Design review of a minibinder against a DUF6398 domain-containing protein

Target, a DUF6398 domain-containing protein: MANRELVQQKKDTLIQMTDGFADSYLDEDYKMLCQKLINKMSRKRQVPFLSGRLDIWAAAVIYALGQINFLFDRSFEPYVSATDLCDYFGTSQSTTYQKAQKIRDMFKIRHFDDEFSTERVQNENPFNDFVMVNGLIVPISTFMKMLENREVKLRKELEPEDEDLETEEK

Starting minibinder, 73 residues: MSFEEKVDEVLEKYLETGDEEEAGEAFVEVLIERLKDSPYYRNLSKEEKERLAEQFYLGFFLIAKEYKELLEQ

Here is the predicted structure of the unmutated complex.
Amino acid sequence: MANRELVQQKKDTLIQMTDGFADSYLDEDYKMLCQKLINKMSRKRQVPFLSGRLDIWAAAVIYALGQINFLFDRSFEPYVSATDLCDYFGTSQSTTYQKAQKIRDMFKIRHFDDEFSTERVQNENPFNDFVMVNGLIVPISTFMKMLENREVKLRKELEPEDEDLETEEK
Amino acid sequence: MSFEEKVDEVLEKYLETGDEEEAGEAFVEVLIERLKDSPYYRNLSKEEKERLAEQFYLGFFLIAKEYKELLEQ
């Protein structure tokens, strides 16, 4: 079993590797997510990167985050091909993919993950234009018009007292 | 034309025709069009896409009651 010092040494080396790639080809958001993910890996009972090559683990960390943040999709920034990522770390795409899947399974990482989605992915999510109401999904703009129309209709039926609607917001 | 303007266009046509089925289908098409070129939508399963379309369609009927009342005034 690795001691705390060995885990910390490998963790620091991994972070240096992902920091280096992020500084050159990604952004601060990816850099911080890589550090966060490596930190969570280091706190596992069986620390995954104590065995195997650290350069493959570094590539796999970035690959796993890239999959859910659309790194490999040209319509997004930053963009890096999976081939270029793997070449940078001297690993194959097949090997890197397998380790990335292990990381994603380990932490149940999926698309639109609350913890591991980049700020840009969260902000650019087109589902942000929608709201869920009683299990139904409607555009926010349409929902706001519905609320406004109900308020006008209620006002016409009652004396000018709008307090009933305000109490629901607090 | 913006997403909001496309939605408004469907609802305005509904106010003119009163055809809930036609408007509901057009509404779903506009909402899916907002999403379909996005990686966020493309990564949904077939079942998730079908459920989403159903939720949009049922959501239209909630809205249609409000707009039908506007037509009658």

The site centres on a hydrophobic stretch of the target, running from Pro126 and Phe127 in a loop to Phe130 and Leu136 through Pro139 in strands. The target's Phe70, Phe76 and Phe112 add an aromatic patch, and a helix carrying Ser141, Lys145, Asn149 and Arg150 forms a more polar flank. The binder meets this surface with four helices. All structures and binding outcomes here are computed, not measured.

The first step is I63V. Judged against the baseline, here the starting design, its predicted hold on the target is neither firmer nor looser. Ile63, in binder helix 4, rests against the target's Val138 and Thr142, and valine keeps both contacts, although the binder's Glu66 stops packing against target Arg150. A shorter branched side chain seems adequate, but Ile63 stays.

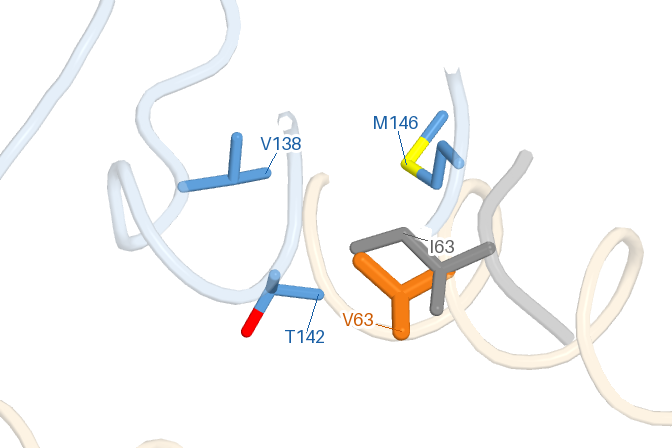
I63V beside target Val138, Thr142 and Met146, with the old side chain gray, the new one orange and target residues blue. The close-ups each come from a single predicted structure, whose polar contacts are dashed; only those that persist from model to model count as bonds in the text.

When E4D/Y67A is introduced into the baseline, predicted binding holds steady. In binder helix 1, Glu4 lies against target Ser141, and the shorter aspartate hydrogen-bonds to it instead. Tyr67 in helix 4 only grazes target Lys145, and alanine makes no lasting contact. The binder's Glu66 also loses its hydrogen bond to target Asn149. These changes may be minor or may cancel, and neither substitution is kept.

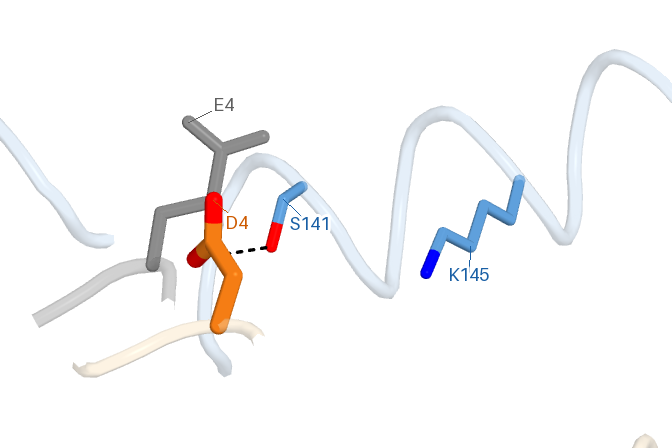
E4D with target Ser141 and Lys145.

Carrying F27I/L52F, the design is predicted to bind more weakly than the baseline. Phe27 in binder helix 2 leans on target Pro139, a contact isoleucine does not maintain. At position 52 in helix 4, phenylalanine keeps target Phe127 and adds Ile137. Helix 4 gains other contacts, including a backbone hydrogen bond from Gln55 to target Ile137, while helix 2's Leu31, Arg34 and Leu35 let go of target Pro139, Phe130 and Phe127, respectively. The losses along helix 2 may outweigh the gains, but neither substitution can be blamed alone.

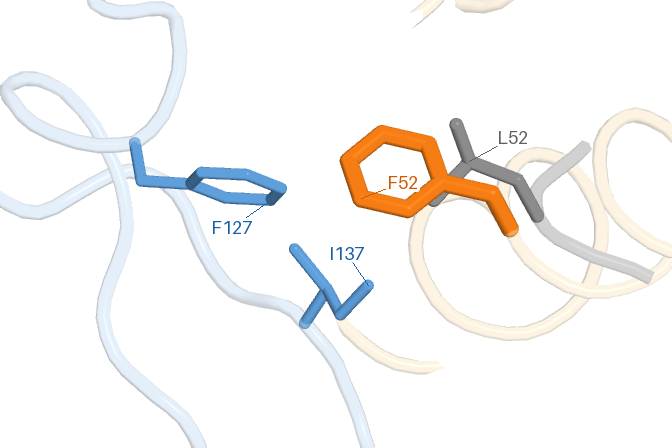
L52F with target Phe127 and Ile137, the old binder laid onto the new pose.

For F27Y, the prediction is no real change in binding. Where the binder's Phe27 sits against target Pro139, tyrosine only brushes Val138 and Pro139. Close packing on the proline therefore looks dispensable at this position, at least while an aromatic ring remains. The baseline keeps Phe27.

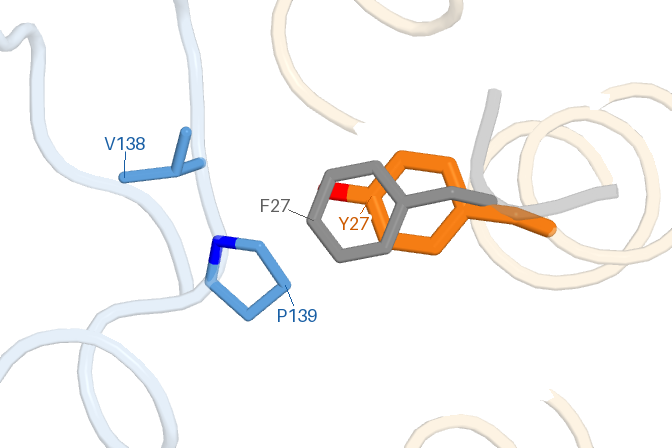
F27Y near target Val138 and Pro139.

E4R/F27V leaves the design a far weaker binder in the prediction. The binder's Glu4 and Phe27 touch target Ser141 and Pro139, respectively, but the variant cannot be placed reliably, so its contacts are unknown. Arginine reverses a charge near target Lys145, and valine removes a ring that may support the binder's fold. Either or both could be responsible, and the pair is dropped.

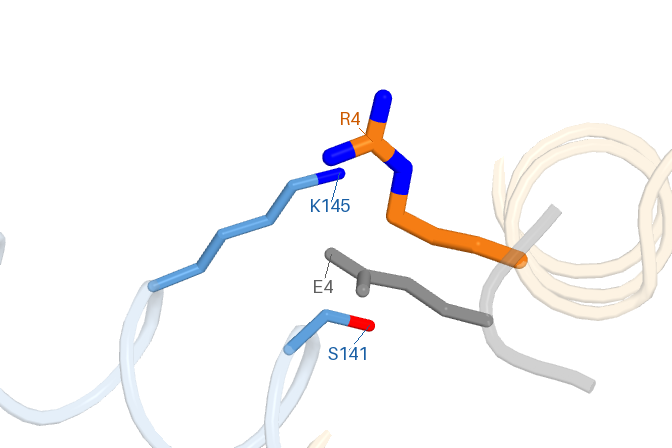
E4R with target Ser141 and Lys145.

After G59M, the binder is expected to show a large loss in affinity relative to the baseline. Gly59 in helix 4 lies just within reach of the target's Leu136 and Val138, and with methionine there is no dependable bound arrangement. Glycine probably lets the helix approach the target strand closely, leaving too little room for a long side chain. Gly59 stays.

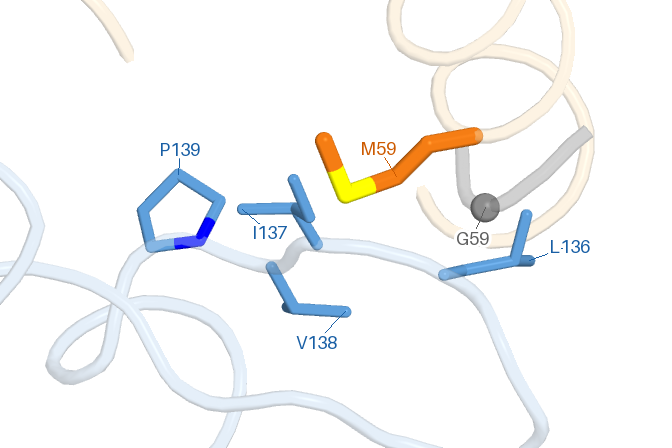
G59M facing target Leu136, Ile137, Val138 and Pro139.

Judged against the baseline, the Q55Y variant's modelled hold on the target is looser. Gln55 in binder helix 4 lies against target Ile137 and hydrogen-bonds to the backbone of Gly135. Tyrosine keeps the packing but loses the bond, which suggests that the amide's reach and geometry suit this spot better. The binder's Pro39 also parts from target Phe70, and its Glu66 loses the hydrogen bond to target Asn149. Gln55 is retained.

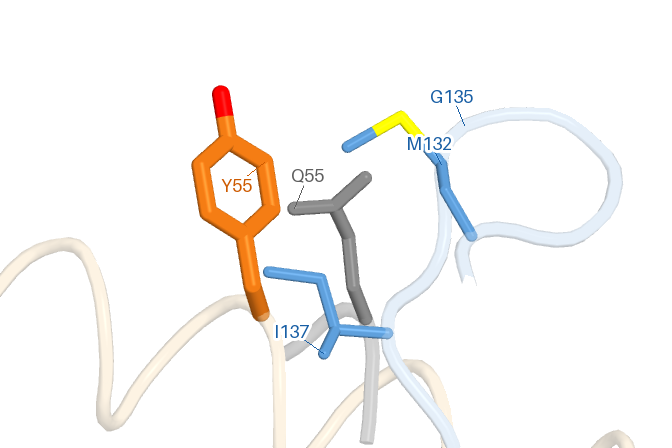
Q55Y with target Met132, Gly135 and Ile137.

When L31M/F56K is introduced, predicted binding declines sharply. In the baseline, Leu31 of helix 2 covers target Phe130 and Pro139, while Phe56 of helix 4 covers Phe130 and Ile137. The variant yields no trustworthy complex. Burying a charged lysine among these nonpolar groups would be costly and is a plausible cause, though this step does not separate it from the methionine. Both are discarded.

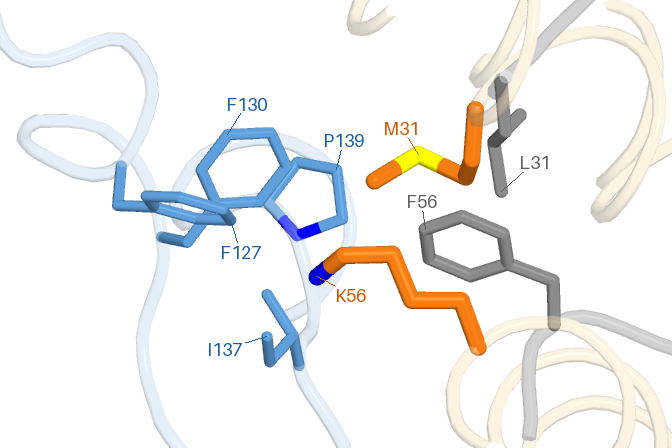
L31M/F56K among target Phe127, Phe130, Ile137 and Pro139.

Carrying N43Q, the design is expected to bind no differently from the baseline. Asn43 in binder helix 3 skims target Phe70, and the longer glutamine skims both Phe70 and His111. Farther off, the binder's Leu62 picks up target Val133, while its Glu66 and Glu69 give up interactions with target Asn149, Arg150 and Lys153. Position 43 appears peripheral with either amide, and the substitution is not kept.

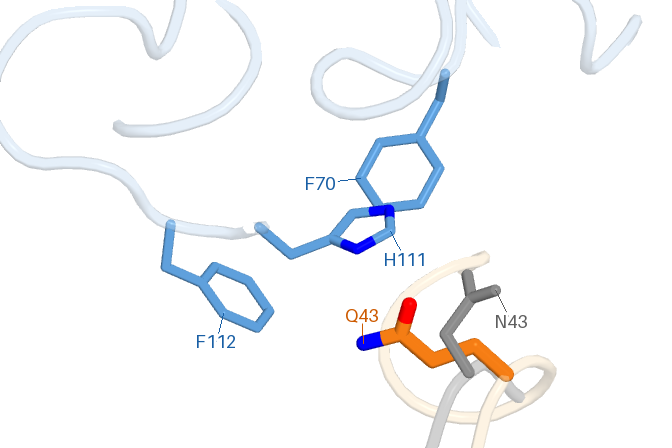
N43Q near target Phe70, His111 and Phe112.

Next is F56H/L70F, which is predicted to reduce binding greatly. The binder's Phe56 lies on target Phe130 and Ile137, and its Leu70, late in helix 4, meets target Asn149. The variant's placement is too uncertain to read new contacts from. A smaller, more polar histidine may suit the hydrophobic centre poorly, though the added bulk at position 70 could also contribute. The starting design remains the baseline.

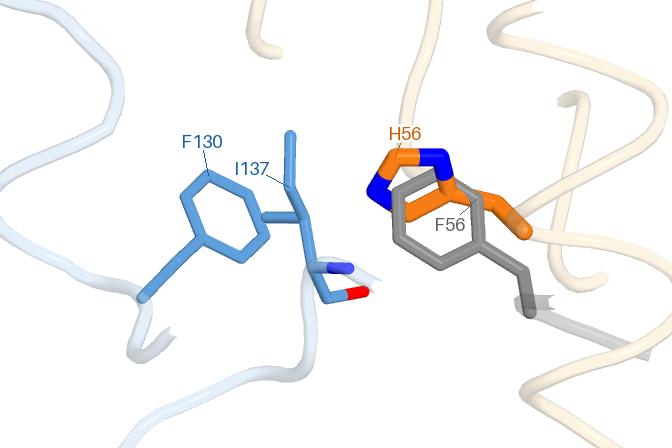
F56H with target Phe130 and Ile137.

A23L/Q73N leaves the design a stronger binder in the prediction. Position 23 in binder helix 2 has no persistent target contact as either alanine or leucine. At the binder's C terminus, Gln73 has none either, while asparagine lightly touches target Asn149, Lys153 and Lys156. Elsewhere, the binder's Tyr40 gains target His111 and its Leu62 gains target Val133. Leucine might improve packing within the binder, but the contacts do not clearly explain the gain or assign it to one substitution. Both enter the baseline.

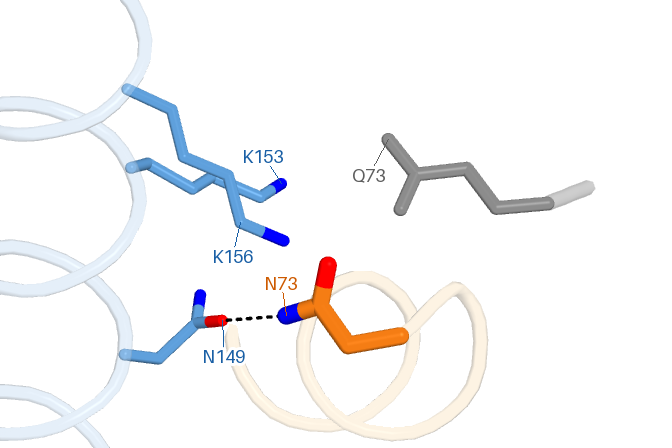
Q73N with target Asn149, Lys153 and Lys156, the old binder laid onto the new pose.

After L31F, the binder shows a large loss in computed affinity relative to this new baseline. Its Leu31 spans target Phe130 and Pro139, whereas phenylalanine reaches only Phe130. The neighbouring Arg34 and Leu35 in helix 2 both lose target Phe130, and in helix 4 Leu62 loses target Val133 while Leu52 gains Phe127. The rigid ring is probably too bulky for helix 2 to seat well, so Leu31 stays.

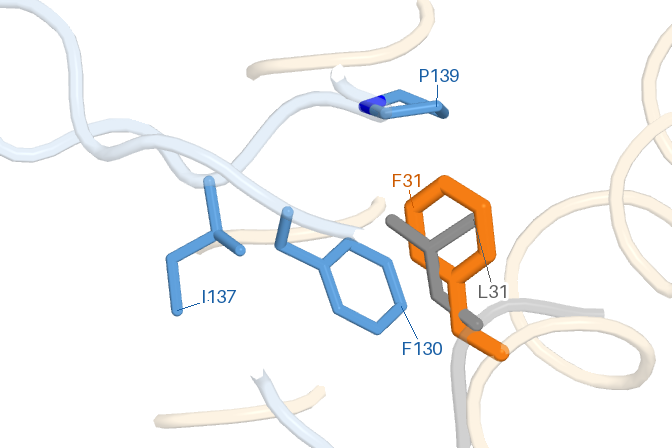
L31F against target Phe130, Ile137 and Pro139.

Judged against the baseline, the F3D/L70A variant's predicted hold is far looser. Phe3 in binder helix 1 lies across target Asp129, Phe130 and Pro139, and the binder's Leu70 touches target Asn149. No reliable bound structure emerges for the variant. Aspartate removes a hydrophobic ring and brings a like charge toward target Asp129, while alanine shortens the side chain facing Asn149. Their shares in the loss are unresolved, and neither is kept.

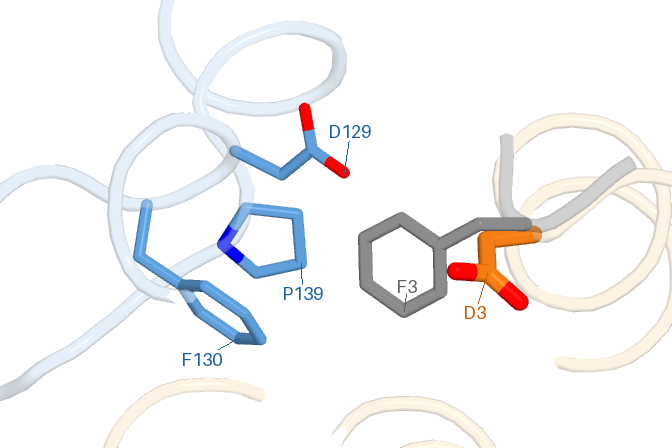
F3D with target Asp129, Phe130 and Pro139, the variant laid onto the earlier design's pose.

When F56I is introduced into the baseline, modelled binding declines. Isoleucine keeps the contact with target Ile137 but loses the one with Phe130, and the binder's Leu52 gains target Phe127. Because this substitution comes alone, it suggests that hydrophobicity is not sufficient at position 56 and that the ring's ability to bridge both target residues matters. That reading also fits the earlier pairs containing lysine and histidine. Phe56 stays.

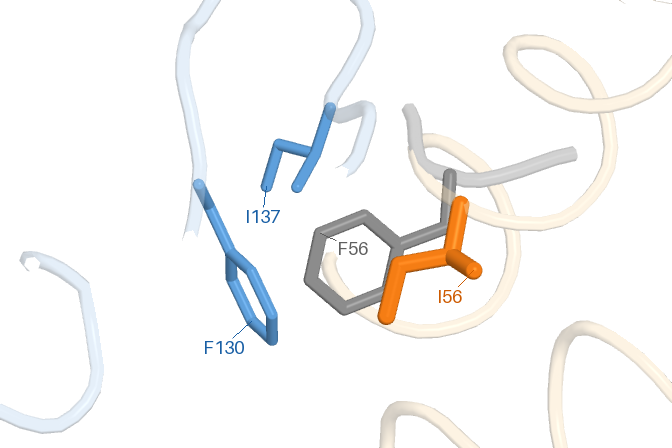
F56I beside target Phe130 and Ile137.

Carrying S38H, the design is predicted to bind more strongly than the baseline. Ser38, in the binder loop between helices 2 and 3, touches only target Pro126. Histidine keeps that contact and extends to the target's Phe70, Phe76 and Phe112, so its ring probably covers aromatic surface that serine cannot reach. The binder's Glu4 also gains a salt bridge to target Lys145 and its Pro39 meets target Asp73, while its Leu35 loses target Phe130. S38H is carried forward.

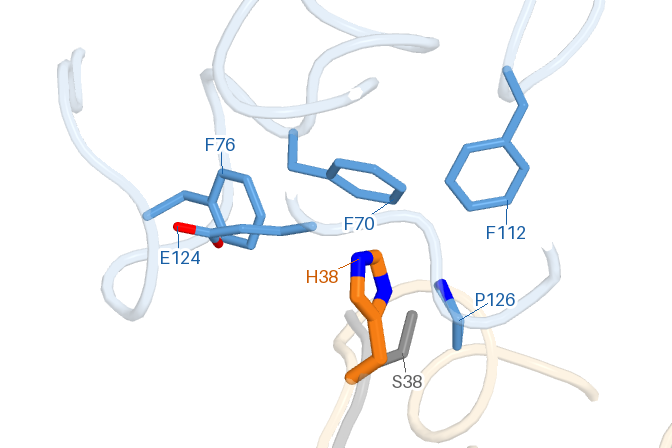
S38H among target Phe70, Phe76, Phe112, Glu124 and Pro126.

For E4M, the prediction is enhanced binding. The baseline's Glu4 touches target Ser141 and pairs with Lys145. Methionine gives up that salt bridge and lies along target Asp129, Pro139 and Ser141. Nearby, the binder's Asp8 gains a hydrogen bond to target Ser141 and its Leu11 meets target Lys145. The binder's Phe27 shifts from target Pro139 to Phe130, while its Phe3 loses Pro139 and its Leu31 loses Phe130. A flexible nonpolar chain over the proline seems worth more than the charge pair, which fits the lack of gain in the earlier pair containing aspartate. E4M is kept.

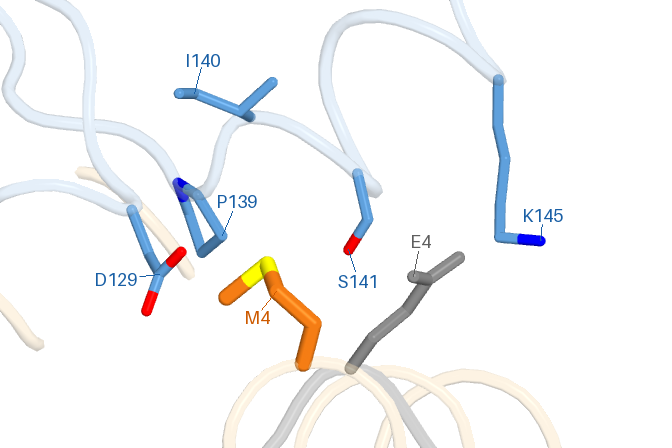
E4M with target Asp129, Pro139, Ile140, Ser141 and Lys145.

The best design overall carries E4M/A23L/S38H/Q73N and is predicted to bind far better than the start, with a confidently modelled interface.

Final sequence: MSFMEKVDEVLEKYLETGDEEELGEAFVEVLIERLKDHPYYRNLSKEEKERLAEQFYLGFFLIAKEYKELLEN

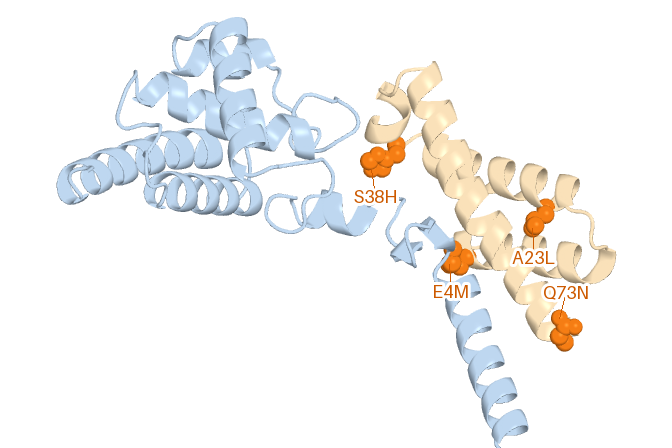
The whole final complex, with the target pale blue, the binder pale orange and the side chains that differ from the start as orange spheres.

The predictions favor a binder that covers the target's Phe127, Phe130, Ile137 and Pro139 with closely fitted nonpolar side chains. Single substitutions support phenylalanine over isoleucine at binder position 56, leucine over phenylalanine at 31, glycine over methionine at 59, and glutamine over tyrosine at 55. They also favor extending that cover, with Met4 over target Pro139 and His38 in the aromatic patch, where the final model adds a hydrogen bond to the backbone of target Glu124. The binder's Leu23 and Asn73 are favored as a pair, and the case for rings at positions 3 and 27 rests on losses in paired substitutions.

At the rim, the binder's Arg34, Arg42 and Glu66 form modelled salt bridges with target Asp129, Asp73 and Arg150, though no step tests them directly. Binder positions 43 and 63 tolerate conservative changes, and 27 accepts tyrosine. The predictions argue against extra bulk at 31 or 59, against losing the phenyl ring at 56 and, less directly, against placing charged or polar side chains at 3 or 56, where they would face the target's hydrophobic centre.